Designing a minibinder against a cotton MATH domain protein

The target is a MATH domain-containing protein from Gossypium, shown here in whole or in part: MGGDSKSKPMDINGQVTKVTWRIANFCSIKSKKLCSKIFTVDGNKWRLCIYPKGNNVDFLSVYLVVADSVIWPTGWSRYAYFGIAVIDKFDRENSETLVTSKEFTENEADWGFPSILPLSELHNPTRGYLVNDTCLVEAYVFTDRNIGFISHELIVKTDTDKLQTKEADCVKAAMYN

The starting design is a 66-residue minibinder: MSKETYYQVDVYREDKKIKRVTIAVDDKASDPSLERLLEVIKEIVKAQLKVDIDKLYFEIRLIKED

Modelled complex:
Amino acid sequence: MGGDSKSKPMDINGQVTKVTWRIANFCSIKSKKLCSKIFTVDGNKWRLCIYPKGNNVDFLSVYLVVADSVIWPTGWSRYAYFGIAVIDKFDRENSETLVTSKEFTENEADWGFPSILPLSELHNPTRGYLVNDTCLVEAYVFTDRNIGFISHELIVKTDTDKLQTKEADCVKAAMYN
Amino acid sequence: MSKETYYQVDVYREDKKIKRVTIAVDDKASDPSLERLLEVIKEIVKAQLKVDIDKLYFEIRLIKED
């Protein structure tokens, strides 16, 4: 069974989602890894995660992560095409954008780009990656059957332990249904 | 485990380069994966730059830099 879910009653063919993760207070992040709130694409739940100071590399790392694996049957797989961009607010057209496709599985539930943007560029004040100490990460997630139209855009915030239960803070995501 | 090949894709519209995108292709990926990644790039460029995608073309180069 492919990564396409057949239990999504409201889904129409071709739905594509753009997600913007707004990461405020970036330079004060102390954790090695930071993740966004959960968002839904085509009935599948995802989150983005970053290593804001790299994971043993001098680069920002960004990963797309399956967020609902516990409700799927053993041996599940989900195929996705996805793009991740770190937004240069001074020059959006030259924002770093990387695209790939991966099979997400129970044993490999996150995929991404360990070296999406050099930390020296991220912190370069002549670039627009950190304006008002805020970094914007855009993700574009497509399933194999619905590469077509971007029909929905979401803005998500960082997931903190207590804020994971704050779905009300993601009004735009709630209005998706 | 698996190795990835990186390509730089320059996207043109009406003879003007409008975007550069990096593709990572799994070394086990089939030809259909690349074709679909190019379709994904079209949608991303449309969303990022708000351009019509009907006249886009691509120049693809293997990344071997440094």
């Amino acid at each position: 069974m492919g990564g396409d879910s057949k239990s999504k009653p409201m889904d129409i063919n071709g739905q594509v989602t753009k997600v913007t993760w707004r990461i405020a207070n970036f330079c004060s992040i102390k954790s090695k890894k930071l993740c966004s709130k959960i968002f839904t694409v085509d009935g599948n739940k995802w989150r983005l995660c970053i290593y804001p100071k790299g994971n043993n590399v001098d680069f920002l790392s960004v990963y797309l992560v399956v967020a609902d694996s516990v409700i799927w049957p053993t041996g599940w797989s989900r195929y996705a095409y996805f793009g991740i961009a770190v937004i240069d607010k001074f020059d959006r057209e030259n924002s770093e954008t990387l695209v790939t496709s991966k099979e997400f599985t129970e044993n490999e539930a996150d995929w991404g780009f360990p070296s999406i943007l050099p930390l020296s560029e991220l912190h370069n004040p002549t670039r627009g990656y950190l304006v008002n100490d805020t970094c914007l990460v855009e993700a574009y997630v497509f399933t194999d059957r619905n590469i077509g139209f971007i029909s929905h855009e979401l803005i998500v915030k960082t997931d903190t332990d207590k804020l994971q239960t704050k779905e009300a803070d993601c009004v735009k995501a709630a209005m998706y249904n | 485990m698996s190795k990835e090949t990186y390509y730089q894709v320059d996207v043109y519209r009406e003879d003007k380069k409008i975007k550069r995108v990096t593709i990572a292709v799994d070394d086990k990926a089939s030809d259909p994966s690349l074709e679909r990644l190019l379709e994904v790039i079209k949608e991303i460029v449309k969303a990022q730059l708000k351009v019509d995608i009907d006249k886009l073309y691509f120049e693809i180069r293997l990344i071997k830099e440094d």

The binder's second strand pairs with a target strand, with binder T22 and A24 making backbone hydrogen bonds to target T97 and V99. The binder's helix lies alongside, against target Y81, Y140 and F142. Salt bridges link binder E4 and D26 to target K102, and binder R36 to target D144. Every structure here is a model, and every statement about binding is a prediction drawn from it, not a measurement. Each round mutates the binder, starting from the best design so far.

What do K19R and V40A do? The design is predicted to bind more weakly and is dropped. On the binder's strand, arginine gives up lysine's hydrogen bonds to target S95 and T97, though it gains one to the R92 backbone. In the helix, valine touches target Y81, V99, F142 and I147, while alanine reaches only F142. The pose shifts, and either loss could be responsible.

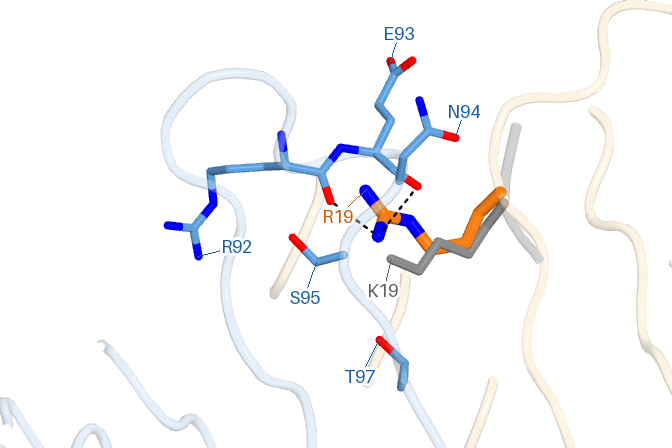
K19R beside target R92, E93, S95 and T97, with the old side chain gray, the new one orange and target residues blue. Throughout, dashed lines are the polar contacts of just the one model drawn; the description keeps to bonds found in a majority of the models.

How do Y6F and A47L fare? Predicted affinity is higher, and both are kept. Binder position 6, on the first strand, has no steady target contact either way. In the helix, alanine 47 only grazes the target, whereas leucine settles against target V16, K18, Y140 and S151. Filling this largely nonpolar spot is the likelier source of the gain.

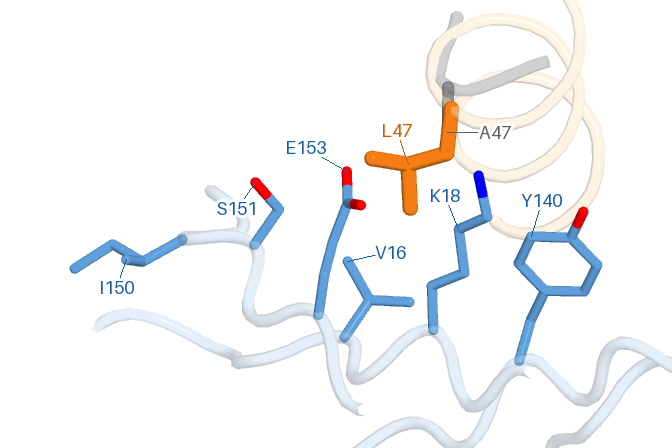
A47L with target V16, K18, Y140 and S151.

What happens with L47W and L49R? The design ranks far lower, so both leucines stay. Tryptophan hydrogen-bonds to target E153 but loses leucine's contacts with V16 and S151. Arginine, further along the helix, forms a salt bridge with target E93 but leaves R92. The new polar bonds may be poor compensation for the lost fit.

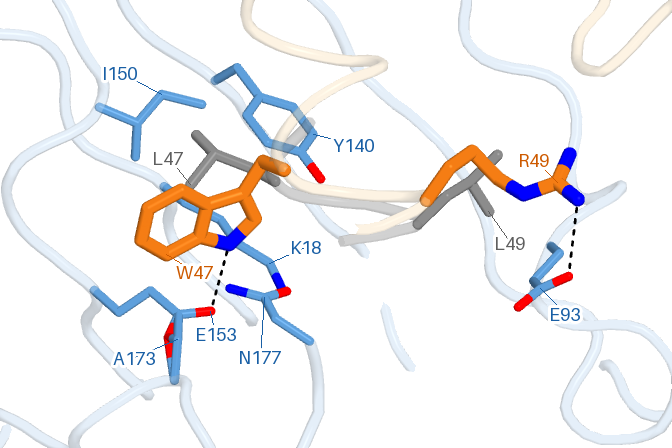
L47W and L49R with target K18, E93, Y140 and E153.

And R36E with I44T? This pair of helix mutations is computed to be strongly unfavorable and is discarded. Glutamate trades arginine's hydrogen bond to the target R145 backbone for one to Y81, and brings negative charge near target D144. Isoleucine lies against target V99, Y140 and F142, but the smaller, polar threonine holds only Y140. The pose shifts, perhaps from both charge repulsion and poorer packing.

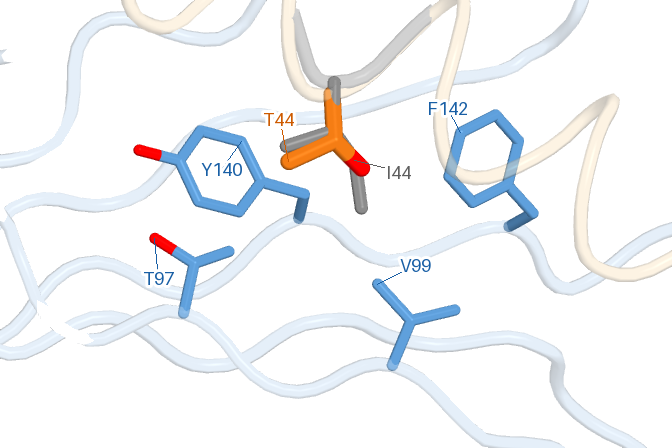
I44T near target V99, Y140 and F142, with the old binder laid onto the new pose.

What comes of A24V and S33R? The binder is predicted to bind more tightly, making this the best design so far. Valine preserves the strand's backbone bonds and adds nonpolar contact with target L98 and F113. In the helix, serine barely reaches the target, while the longer arginine hydrogen-bonds to both the backbone and side chain of target S101. Either mutation could supply the gain.

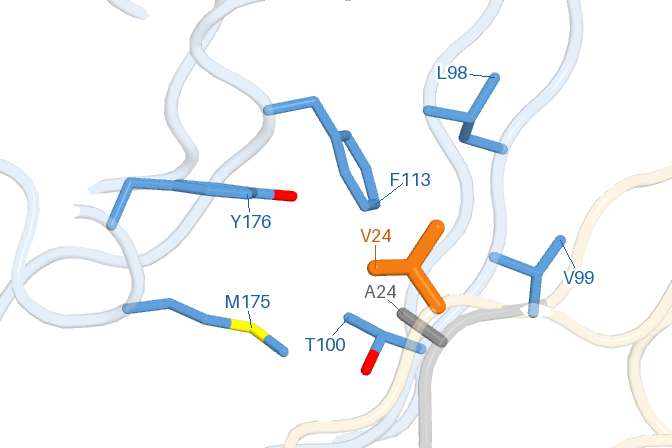
A24V with target L98, V99, T100 and F113.

How does the helix take R33N, R36W and I41Y? Predicted affinity is much lower, and none is kept. Asparagine 33 loses the bonds to target S101. Tryptophan 36 rests on target Y81, R145 and I147 but cannot keep arginine's salt bridge to D144. Tyrosine 41 makes no steady contact where isoleucine brushed target V99. Binder V24 also loses its side-chain packing, so the disturbance extends to the strand.

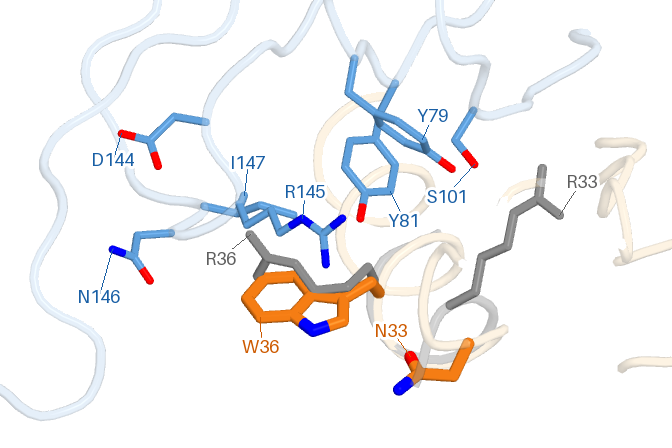
R36W and R33N near target Y81, S101, D144 and I147.

What about V40F, E43Y and Q48M, all in the helix? The design ranks higher, and all three are carried forward. In a shifted pose, phenylalanine 40 keeps valine's contacts with target Y81 and F142, leaves I147, and adds I12, V16, F82, V99 and Y140. Tyrosine 43 lies on target I12 and N13, where glutamate met F142 and G148. Methionine 48 exchanges a hydrogen bond to target T97 for packing on Y140. A large ring plausibly suits this aromatic, nonpolar patch, though the three mutations are not tested separately.

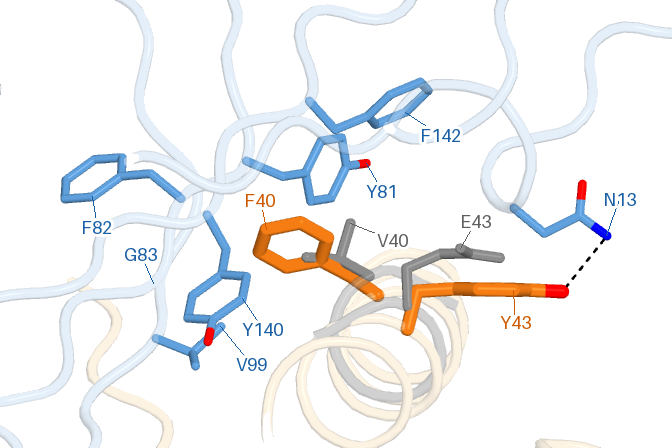
V40F and E43Y with target N13, Y81, F82, Y140 and F142.

Do S2R and K19H change anything? Predicted affinity is about the same, and neither is adopted. Arginine gives a previously unengaged binder loop position a salt bridge to target E108, which may be too exposed to matter. Histidine keeps lysine's hydrogen bonds to target E93 and T97, and rests against S95 instead of bonding to it.

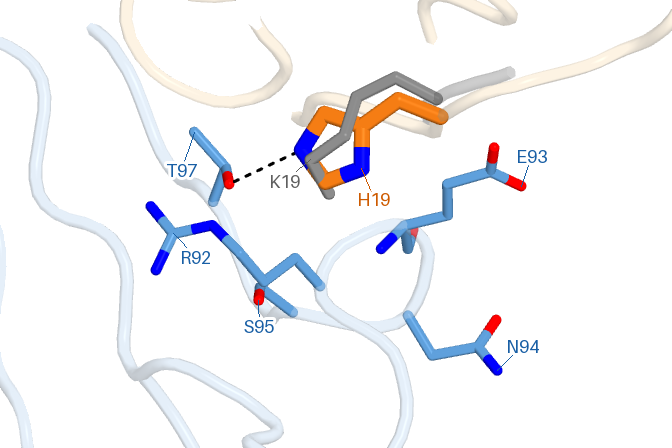
K19H with target E93, S95 and T97.

What follows from T22R, V24A and L37N? Together they are computed to be unfavorable and are set aside. Arginine 22 keeps the strand pairing and adds a salt bridge to target E96. Alanine 24, however, gives up target L98 and F113, and asparagine 37 in the helix keeps Y81 but loses T100. Binder R33 also lets go of target S101. These losses seem to outweigh the added salt bridge.

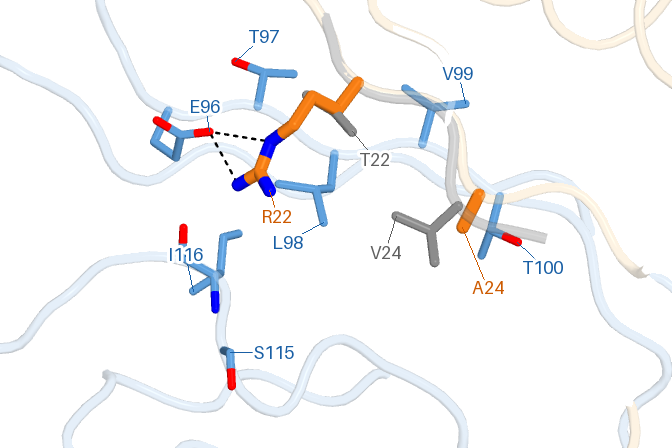
T22R and V24A with target E96, T97, L98 and V99.

Where do I44L and L49Q leave the design? Its rank is essentially unchanged, so the best design so far stands. Leucine 44 stays on target Y140 and touches T97 in place of V99, remaining nonpolar and similar in size. Glutamine 49 only skims target E93, where leucine lay against R92 and E93, suggesting that this packing is dispensable.

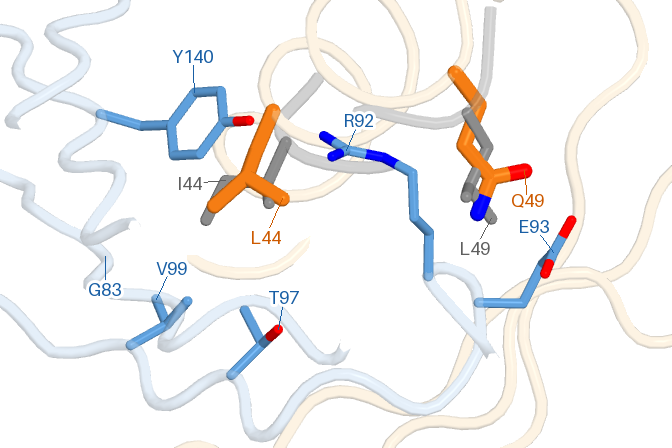
I44L and L49Q with target R92, E93, T97, V99 and Y140.

What is the effect of F40I and L49E? The binder is predicted to bind more weakly, and the pair is rejected. Isoleucine touches target Y81, F142 and I147 but misses much of the ring's footprint, including V16, F82 and Y140. Glutamate 49 has no steady contact and shares the charge of nearby target E93. The pose shifts. Since glutamine at 49 was tolerated, the lost ring is the stronger suspect, though repulsion may contribute.

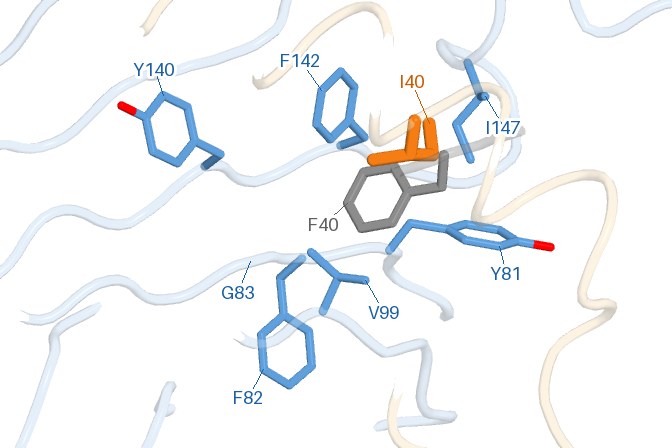
F40I with target Y81, F82, Y140, F142 and I147.

How do L37F, I44S and L47W turn out? Predicted affinity is lower, and they are not retained. Phenylalanine 37 adds target S101 to leucine's contacts, while serine 44 keeps Y140 but loses V99. Tryptophan 47 leaves target Y140 and S151 and instead meets N13, K18 and the V16 backbone. The binder takes a different pose, which may mean the reshaped helix no longer fits its former site.

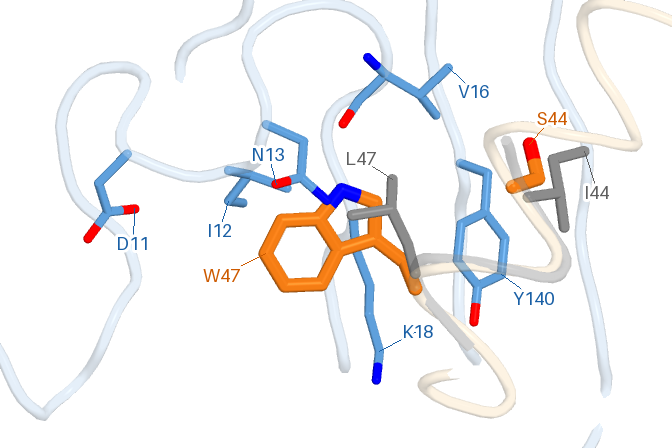
L47W and I44S near target N13, V16, K18 and Y140, with the old binder laid onto the new pose.

What do K28G and I44V bring? The pair is computed to be neutral and is left behind. Binder loop position 28 has no steady target contact as lysine or glycine. Valine 44 keeps target Y140 and loses V99, which binder I23 now touches. Serine has the same contact at 44, so valine's nonpolar character may matter, although the accompanying mutations differ.

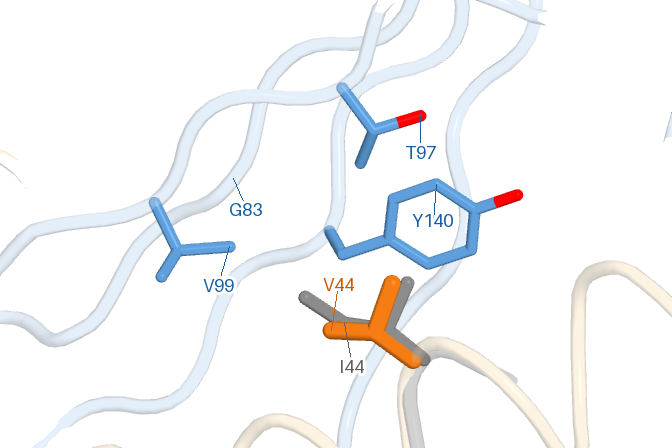
I44V with target T97, V99 and Y140.

And if S2R is paired with R36N? The design ranks about level with the best design so far, which stays. This time arginine 2 finds no steady partner. Asparagine 36 gives up the salt bridge to target D144, but hydrogen-bonds to Y81 and touches I147 as the pose shifts. That salt bridge therefore appears replaceable, and its loss alone is unlikely to explain the R36W round.

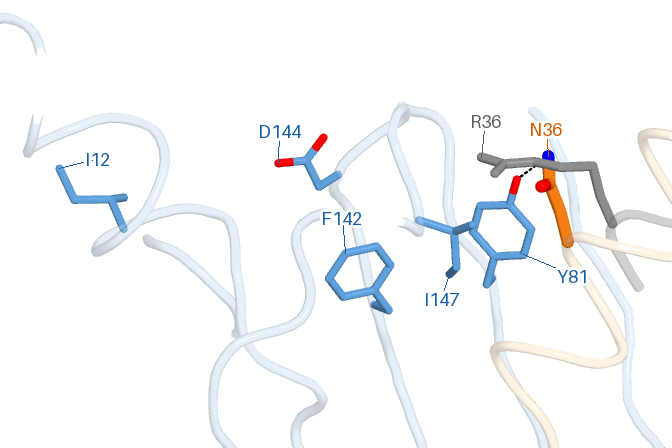
R36N with target Y81, D144 and I147.

What results from K17R, F40H and L49Y? The combination is computed to be unfavorable and is dropped. Arginine 17 gives the binder's strand a new salt bridge to target E93, while tyrosine 49 only brushes R92 and E93. Histidine 40 keeps target Y81 and F142, touches F149 and hydrogen-bonds to D144, but loses phenylalanine's other contacts. A smaller, polar ring probably suits this patch less well.

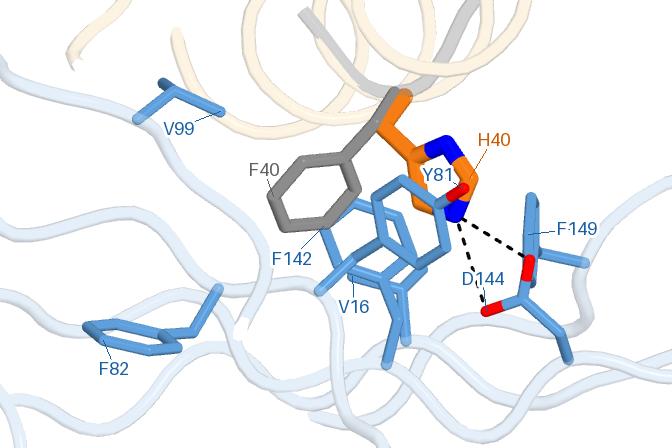
F40H with target V16, Y81, F82, F142, D144 and F149.

How does the design respond to V24L, L37W and L49N? It is predicted to bind far more weakly, and none is kept. Leucine 24 retains the backbone bonds and target F113 but loses L98. Tryptophan 37 spreads onto target V99 and S101, and asparagine 49 scarcely meets E93. The pose shifts and binder R33 loses its bonds to target S101, possibly displaced by the bulky tryptophan.

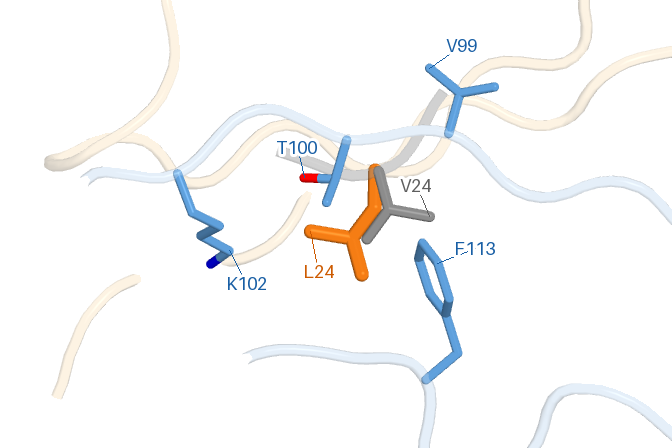
V24L near target V99, T100 and F113, with the old binder laid onto the new pose.

Which design comes out best overall? It is the one from round seven, carrying Y6F, A24V, S33R, V40F, E43Y, A47L and Q48M. Its predicted affinity is far higher than the starting design's, and its interface is modeled with confidence.

The final sequence is: MSKETFYQVDVYREDKKIKRVTIVVDDKASDPRLERLLEFIKYIVKLMLKVDIDKLYFEIRLIKED

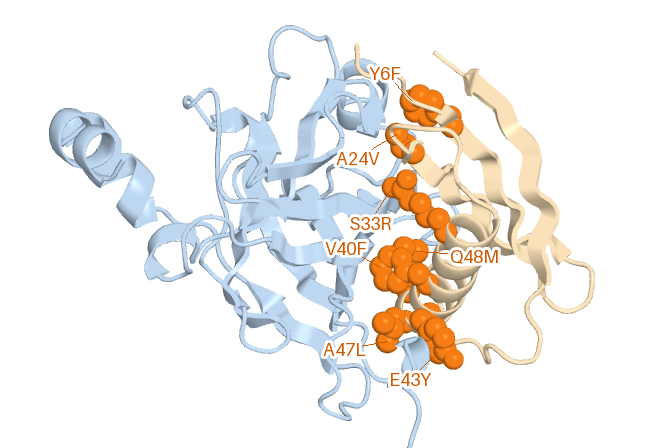
The final complex, with the target pale blue, the binder pale orange and side chains that differ from the start as orange spheres.

So what does this target want from a binder? The predictions favor a strand paired with target T97 and V99 through binder positions 22 and 24, with valine at 24 against target L98 and F113. Beside it, they favor a largely nonpolar helix face: leucine at 37, phenylalanine at 40 among target Y81, F82, Y140 and F142, isoleucine, leucine or valine at 44, and leucine at 47 near target V16 and K18. Tyrosine at 43 and methionine at 48 extend that face. At the edges, the better-ranked designs have arginine at 33 reaching target S101, lysine or histidine at 19 bonding to target T97, and arginine or asparagine at 36.

The predictions lean against smaller or polar replacements for F40, serine or threonine at 44, glutamate at 36, and tryptophan at 36, 37 or 47, although each was tried alongside other mutations. New salt bridges to target E93, E96 or E108 never accompany a predicted gain, so close nonpolar packing looks like the better investment.